# Side-chain swaps at the interface of a nanobody with Q9FT69

The target is the protein with UniProt accession Q9FT69. Its binding site combines a helical face, bearing both hydrophobic and charged side chains, with a short strand and neighbouring loops.

Target segment: LSTWVAHKDCLVLAATGSGKSLCFQIPALLTGKVVVVISPLISLMHDQCLKLSRHKVSACFLGSGQLDNCIEEKAMQGMYQIIYVCPETVVRLIKPLQKLAKTHGIALFAIDEAHCVSKWGHDFRPHYRKLSVLRENFCASNLEFLEYDVPIMALTATATVNVQEDILESLHLSKET

Starting nanobody: QLQLVETGGGLVKPGGSLRLSCVVSGFTFSHYAMAWVRQAPGKELEWVSSISDSGGRIYYEDSVKGRFTISTDNAKNTLYLQMSSLKPEDTAVYYCARYSRDWSDYMFDYWGQGTQVTVSS

Predicted structure:
Amino acid sequence: LSTWVAHKDCLVLAATGSGKSLCFQIPALLTGKVVVVISPLISLMHDQCLKLSRHKVSACFLGSGQLDNCIEEKAMQGMYQIIYVCPETVVRLIKPLQKLAKTHGIALFAIDEAHCVSKWGHDFRPHYRKLSVLRENFCASNLEFLEYDVPIMALTATATVNVQEDILESLHLSKET
Amino acid sequence: QLQLVETGGGLVKPGGSLRLSCVVSGFTFSHYAMAWVRQAPGKELEWVSSISDSGGRIYYEDSVKGRFTISTDNAKNTLYLQMSSLKPEDTAVYYCARYSRDWSDYMFDYWGQGTQVTVSS
């Protein structure tokens, strides 16, 4: 939590079930800004949204598996505090997300299951390698309305040193921002 | 007045089949997307399958894909879940649920009472 307050990227290594999702949920609640969470599976996104709904936190997911065509537009208008997206969908939505960052603020991008970026890991998913575009498209040097780069928080339950290094390199995570 | 009622649960051996039904009343069934959600003992709610209002878009959780089939019969205002190749891990209370529009207050605005499915030898 202290890392994103300092506007820096971070890699979170935490066991499944240890409350890893609170690392990105608390910033949304504290700042009132939107948190965008990249997740690899419809079932994971759906279950997280259901859990948040039961706790009265506004949340949605976008992309494959979403049956309500109006939710994407509402999300880009700032209706939800936490937006889950699959990797391919976030790449498609870069421009709308830049507008959302301008109008409502994006507190951070959370890349859940970040080990999926690495071929050295147990669950490689090629679309995760495209997520480096988040750094390029949400940095203060490229967007005049941003005072600071939007932090990127990568989260995984398990990662060897090789997988951790691959995550940092492939996602272009800054060591100091 | 608005009701969702699940039936068709029961005890079945591994490898067996069941068909769950959810009869709805009090709303225009074909105007809402619907889902099956389950809860195993001591576990959190788990999404199983969804079907669009038109029936043209259908999604399944990975562990049930190929074994479960969601469908609707608009004339009977009934949502179905055909379950085959049942495993002990499928033991749960199964709920039908209606997606709210825009997820404005809740993701699902109406739930059935649930029907128990038990898979054991």

Residues are numbered sequentially along each chain, not by an antibody scheme. All structures and binding changes described here are computational predictions, not observations. Each trial alters the best design so far, called the incumbent, and is compared with it.

## 1. Glu61 to Arg

Binder framework residue Glu61 only grazes target Ser43. Swapping it for Arg raises the predicted affinity, and the variant becomes the incumbent. Arg61 rests against Ser43 and forms a salt bridge with target Asp47. The gain probably comes from offering this acidic spot a positive charge in place of a negative one.

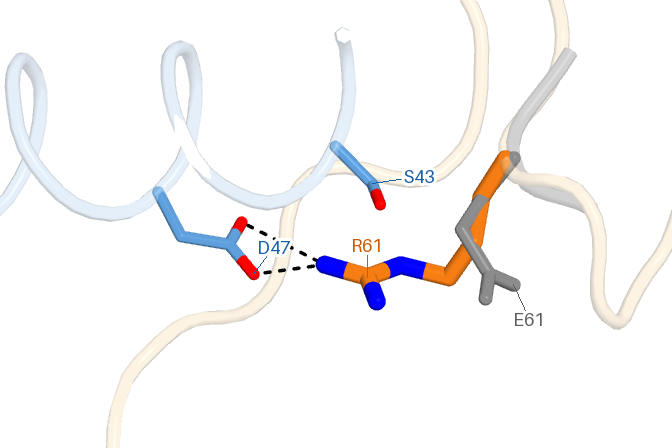
Glu61 to Arg, with the old side chain in gray, the new one in orange, and target Ser43 and Asp47 in blue. These views use one predicted model apiece and draw its polar contacts as dashes; a bond that most other predictions lack is treated as absent in the text.

## 2. Asp102 to Met

Asp102, in the binder's CDR3, forms a salt bridge with target Lys74 and backbone hydrogen bonds with target Asp68 and Tyr80, although it lies near the like charge of Asp68. With Met in place, predicted binding is far weaker, and the incumbent stays. Met102 makes no lasting contact, and binder Trp103 shifts from target Cys49 and Cys60 toward Lys74 and Met79. The aspartate's polar contacts seem to help position the loop in this design.

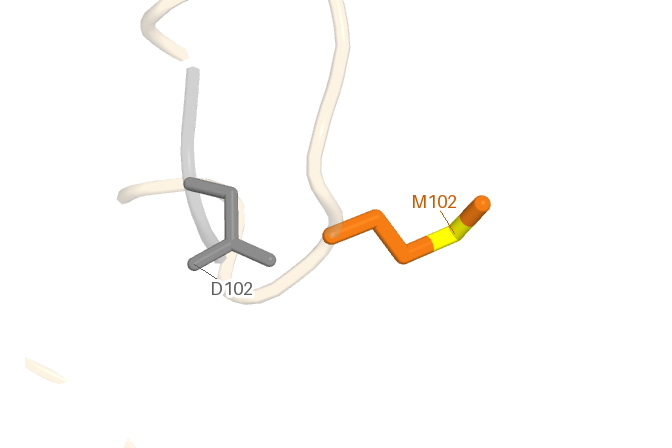
Asp102 to Met, with the old binder superimposed on the new pose.

## 3. Lys65 to Gln and Tyr106 to Thr

Binder framework residue Lys65 has no steady partner, while Tyr106 in CDR3 brushes target Ser53. The two swaps make for an essentially unchanged binder in the model, and neither is kept. Gln65 remains unengaged, and Thr106 hydrogen-bonds to Ser53. That gain may be offset elsewhere, as binder Leu45 leaves target Leu50 and binder Arg57 loses its hydrogen bond to the backbone of target Leu67.

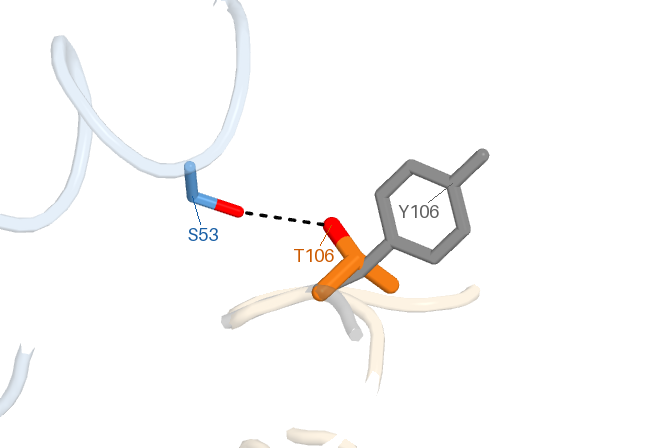
Tyr106 to Thr beside target Ser53.

## 4. Ser104 to Thr

Ser104 in CDR3 lies against target Met79. The swap is predicted to harm binding and is discarded. Thr104 only skims target Ser58, Met79 and Tyr80, while binder Asp102 loses its hydrogen bond to target Asp68 and its packing against Lys74. The branched side chain may disturb the loop as it is arranged in this incumbent.

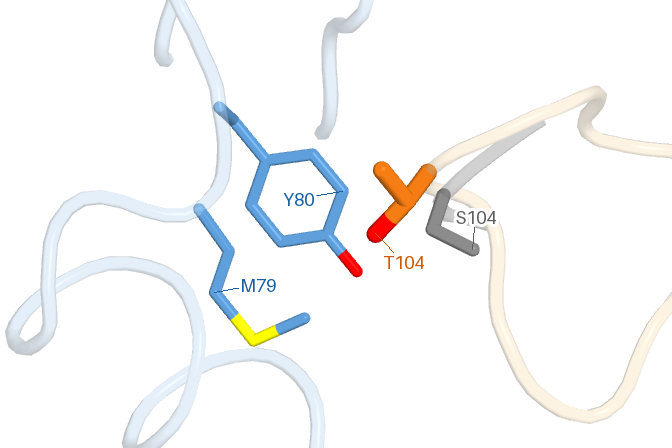
Ser104 to Thr beside target Met79 and Tyr80.

## 5. Arg61 to Lys, Ser104 to Thr and Tyr106 to Thr

Binder Arg61 pairs with target Asp47, while Ser104 meets target Met79 and Tyr106 grazes target Ser53. The modelled interface after these swaps is plausibly less stable, so the incumbent stands. Thr104 contacts target Met79 and Tyr80, and Thr106 bonds to Ser53, but Lys61 fails to keep the salt bridge. Binder Asp102 again loses its bond to target Asp68. Either loss could contribute, and the trial does not separate them.

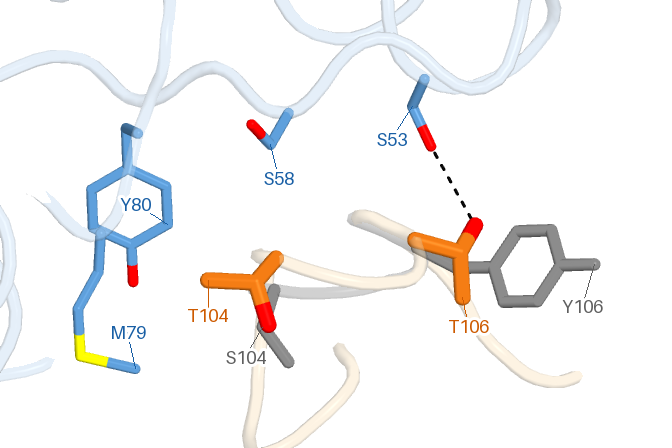
Ser104 to Thr and Tyr106 to Thr, with target Ser53, Ser58, Met79 and Tyr80.

## 6. Ala33 to Asn, Asp105 to Lys and Tyr106 to Thr

Ala33 in CDR1 sits against target Leu67, and Asp105 and Tyr106 in CDR3 lightly touch target Ser53. Together the swaps raise predicted affinity slightly, and all three pass into the incumbent.

Asn33 keeps the Leu67 contact, Lys105 has no stable partner, and Thr106 bonds to Ser53. Binder Ser52 and Trp103 gain packing against target Leu67 and Tyr80, respectively, and binder Arg101 gains a backbone hydrogen bond to target Lys74. These additions may outweigh the contacts that binder Asp102 loses with target Asp68 and Lys74, but no single swap can be credited.

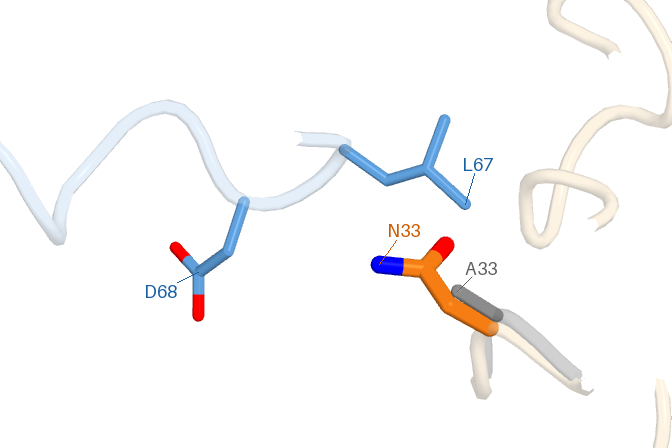
Ala33 to Asn beside target Leu67 and Asp68.

## 7. Ser50 to Asn, Ser52 to Asn and Ser104 to Thr

In CDR2, Ser50 grazes target His46 and Leu67, and Ser52 rests on Leu67; Ser104 in CDR3 now meets target Tyr80. With the swaps in place, computed binding is about the same, and the incumbent remains. Both asparagines contact Leu67, Asn50 hydrogen-bonds to the backbone of target Gly65, and Thr104 spans target Met79 and Tyr80. Binder Arg101 loses its bond to target Lys74. The added contacts bring no evident net benefit.

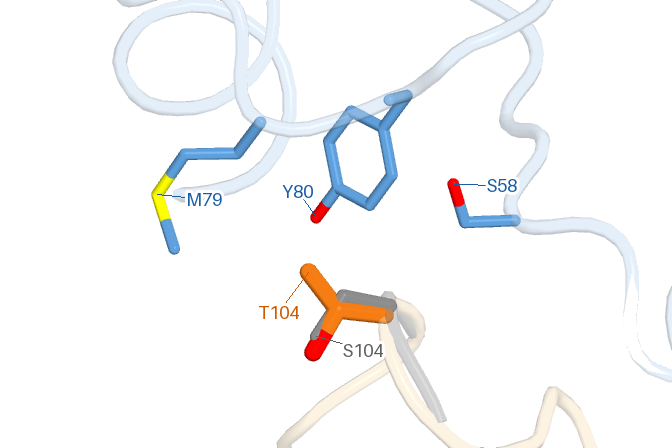
Ser104 to Thr with target Ser58, Met79 and Tyr80.

## 8. Ser50 to Asn and Ser104 to Thr

Binder Ser50 again starts in light contact with target His46 and Leu67, and binder Ser104 against target Tyr80. The pair makes for a binder of similar predicted strength and is set aside. Asn50 and Thr104 form the same contacts as in trial 7, and the bond from binder Arg101 to target Lys74 again disappears. The choice of Ser or Asn at binder position 52 thus appears to matter little.

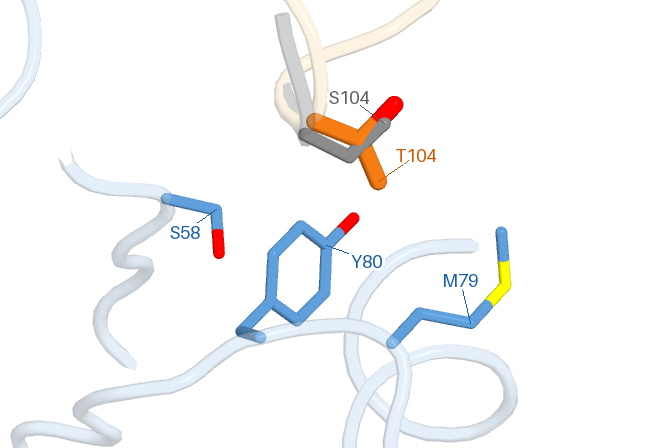
Target Ser58, Met79 and Tyr80 around the swap of Ser104 to Thr.

## 9. Ser50 to Asn

Binder Ser50, which scarcely reaches target His46 and Leu67, now changes alone. The swap is inconsequential for predicted binding and is not retained. Asn50 bonds to the backbone of target Gly65 and lies against Leu67, but binder Ser52 leaves Leu67 and binder Arg101 loses its bond to target Lys74. The longer amide seems to trade one set of contacts for another.

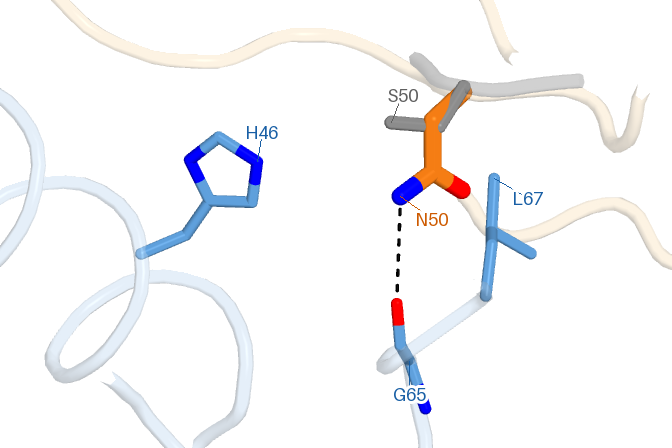
Ser50 to Asn with target His46, Gly65 and Leu67.

## 10. His31 to Ser, Ser52 to Asn, Asp53 to Pro and Ser104 to Thr

His31 in CDR1 and Asp53 in CDR2 make no persistent target contact, whereas binder Ser52 and Ser104 meet target Leu67 and Tyr80, respectively. The modelled interface is plausibly as stable as before, and the incumbent is unchanged. Ser31 and Pro53 remain unengaged, Asn52 only brushes Leu67, and Thr104 adds target Met79. Small gains and losses in packing may cancel.

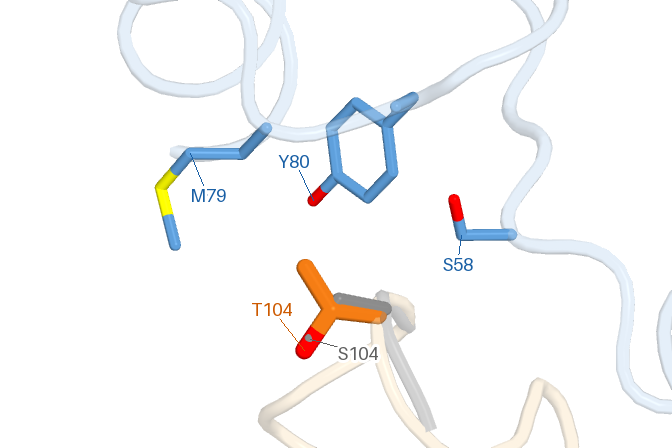
Ser104 to Thr near target Ser58, Met79 and Tyr80.

## 11. Ser50 to Asn, Arg101 to Lys and Ser104 to Thr

Arg101 in CDR3 makes a backbone hydrogen bond to target Lys74, binder Ser50 skims target His46 and Leu67, and binder Ser104 meets target Tyr80. The combination slightly raises predicted affinity and becomes the incumbent.

Asn50 engages target Gly65 and Leu67, Thr104 covers target Met79 and Tyr80, and Lys101 only grazes target Asp68 and Lys74. Lys101 is the sole difference from trial 8, which suggests that it tips the balance in this combination, although its contacts do not explain why.

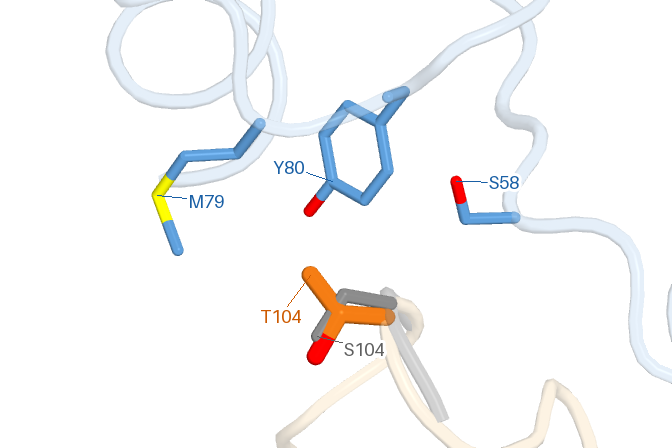
Ser104 to Thr alongside target Ser58, Met79 and Tyr80.

## 12. His31 to Ser, Asn50 to Ser and Asp53 to Pro

Binder Asn50 bonds to target Gly65 and touches Leu67, while binder His31 and Asp53 have no steady partners. With these swaps, expected binding is about the same as for the incumbent, which is kept. Ser50 returns to glancing contact with target His46 and Leu67, and the other two positions stay unengaged. As in trial 9, the Gly65 bond appears dispensable.

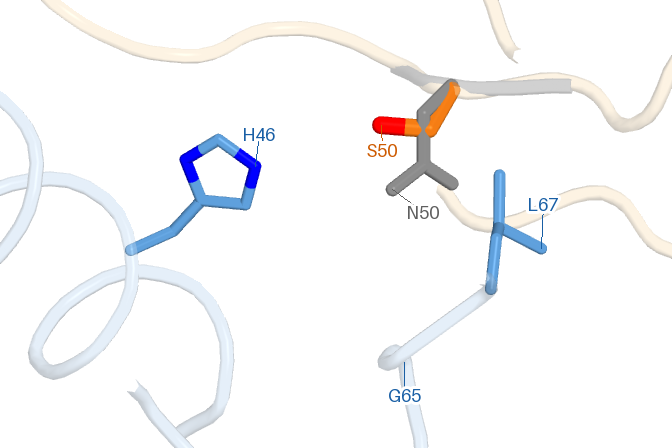
Asn50 to Ser with target His46, Gly65 and Leu67.

## 13. Thr106 to Ser

Thr106 in CDR3 hydrogen-bonds to target Ser53. The swap makes for a roughly equivalent binder in the model, and Thr106 stays. Ser106 keeps a hydroxyl but hardly reaches Ser53, suggesting that this bond contributes little by itself.

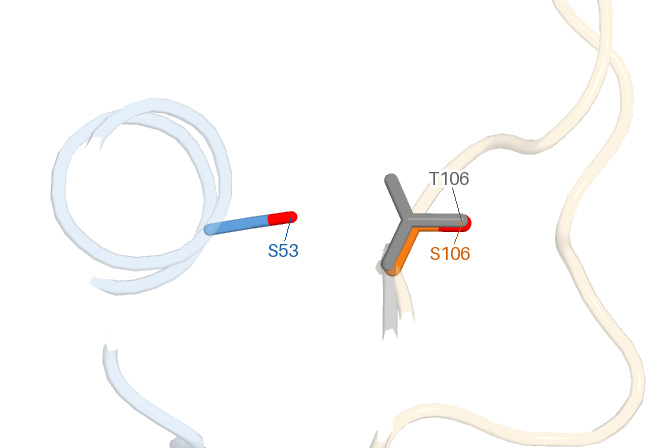
Thr106 to Ser beside target Ser53.

## 14. Lys101 to Phe

Lys101 in CDR3 lightly touches target Asp68 and Lys74. The swap has little consequence for predicted binding and is not adopted. Phe101 restores the backbone hydrogen bond to Lys74, while binder Arg57 loses its bond to target Leu67. These changes may balance, and a positive charge at position 101 seems unnecessary.

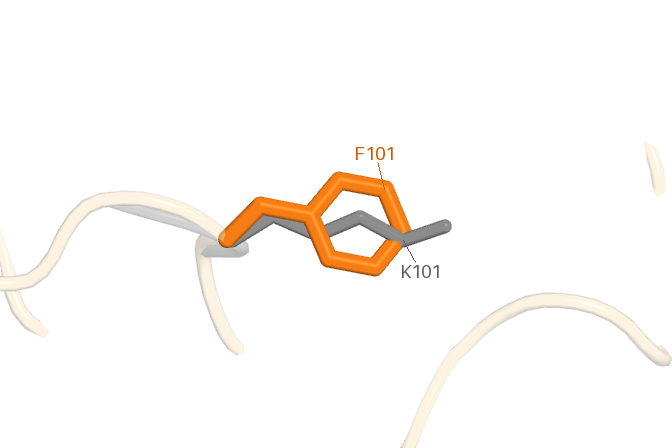
Lys101 to Phe in the binder.

## The resulting design and what the target favours

The best design is the incumbent from trial 11, which is predicted to bind far better than the starting nanobody. It carries Ala33 to Asn, Ser50 to Asn, Glu61 to Arg, Arg101 to Lys, Ser104 to Thr, Asp105 to Lys and Tyr106 to Thr.

Final sequence: QLQLVETGGGLVKPGGSLRLSCVVSGFTFSHYNMAWVRQAPGKELEWVSNISDSGGRIYYRDSVKGRFTISTDNAKNTLYLQMSSLKPEDTAVYYCARYSKDWTKTMFDYWGQGTQVTVSS

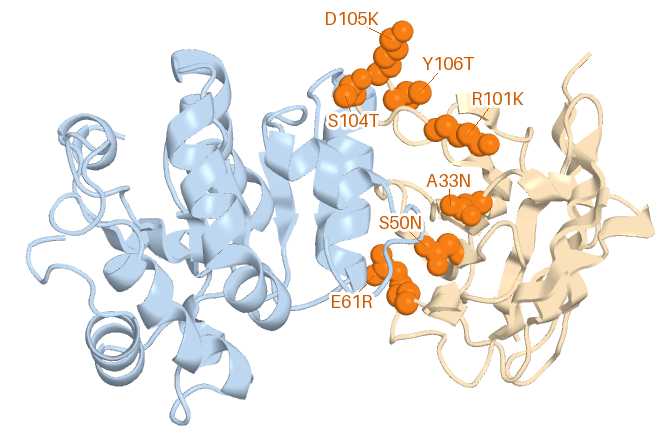
The final complex, with the target in pale blue, the binder in pale orange and the side chains that differ from the start as orange spheres.

The modelled interface rests on large aromatic and hydrophobic binder residues, whose importance is inferred from contacts because none is swapped. Trp47, Tyr99, Met107, Phe108 and Trp111 cover the target helix around His46 and Leu50, while Trp103 lies against target Cys60, Phe61, Ile71 and Tyr80. Binder Asn33, Arg57 and Tyr59 hold the target loop around Leu67.

The predictions favour complementary framework charges, above all Arg61 opposite target Asp47, alongside the existing pairing of binder Glu44 with target Lys51. Small polar residues suit binder positions 50 and 106, and position 101 accepts either Lys or Phe. Thr104 depends on context, being unfavourable before the swaps of trial 6 and tolerated afterwards. The predictions argue against an acidic residue at binder position 61, and most strongly against replacing the short, charged Asp102 with hydrophobic Met where its polar contacts tie CDR3 to the target.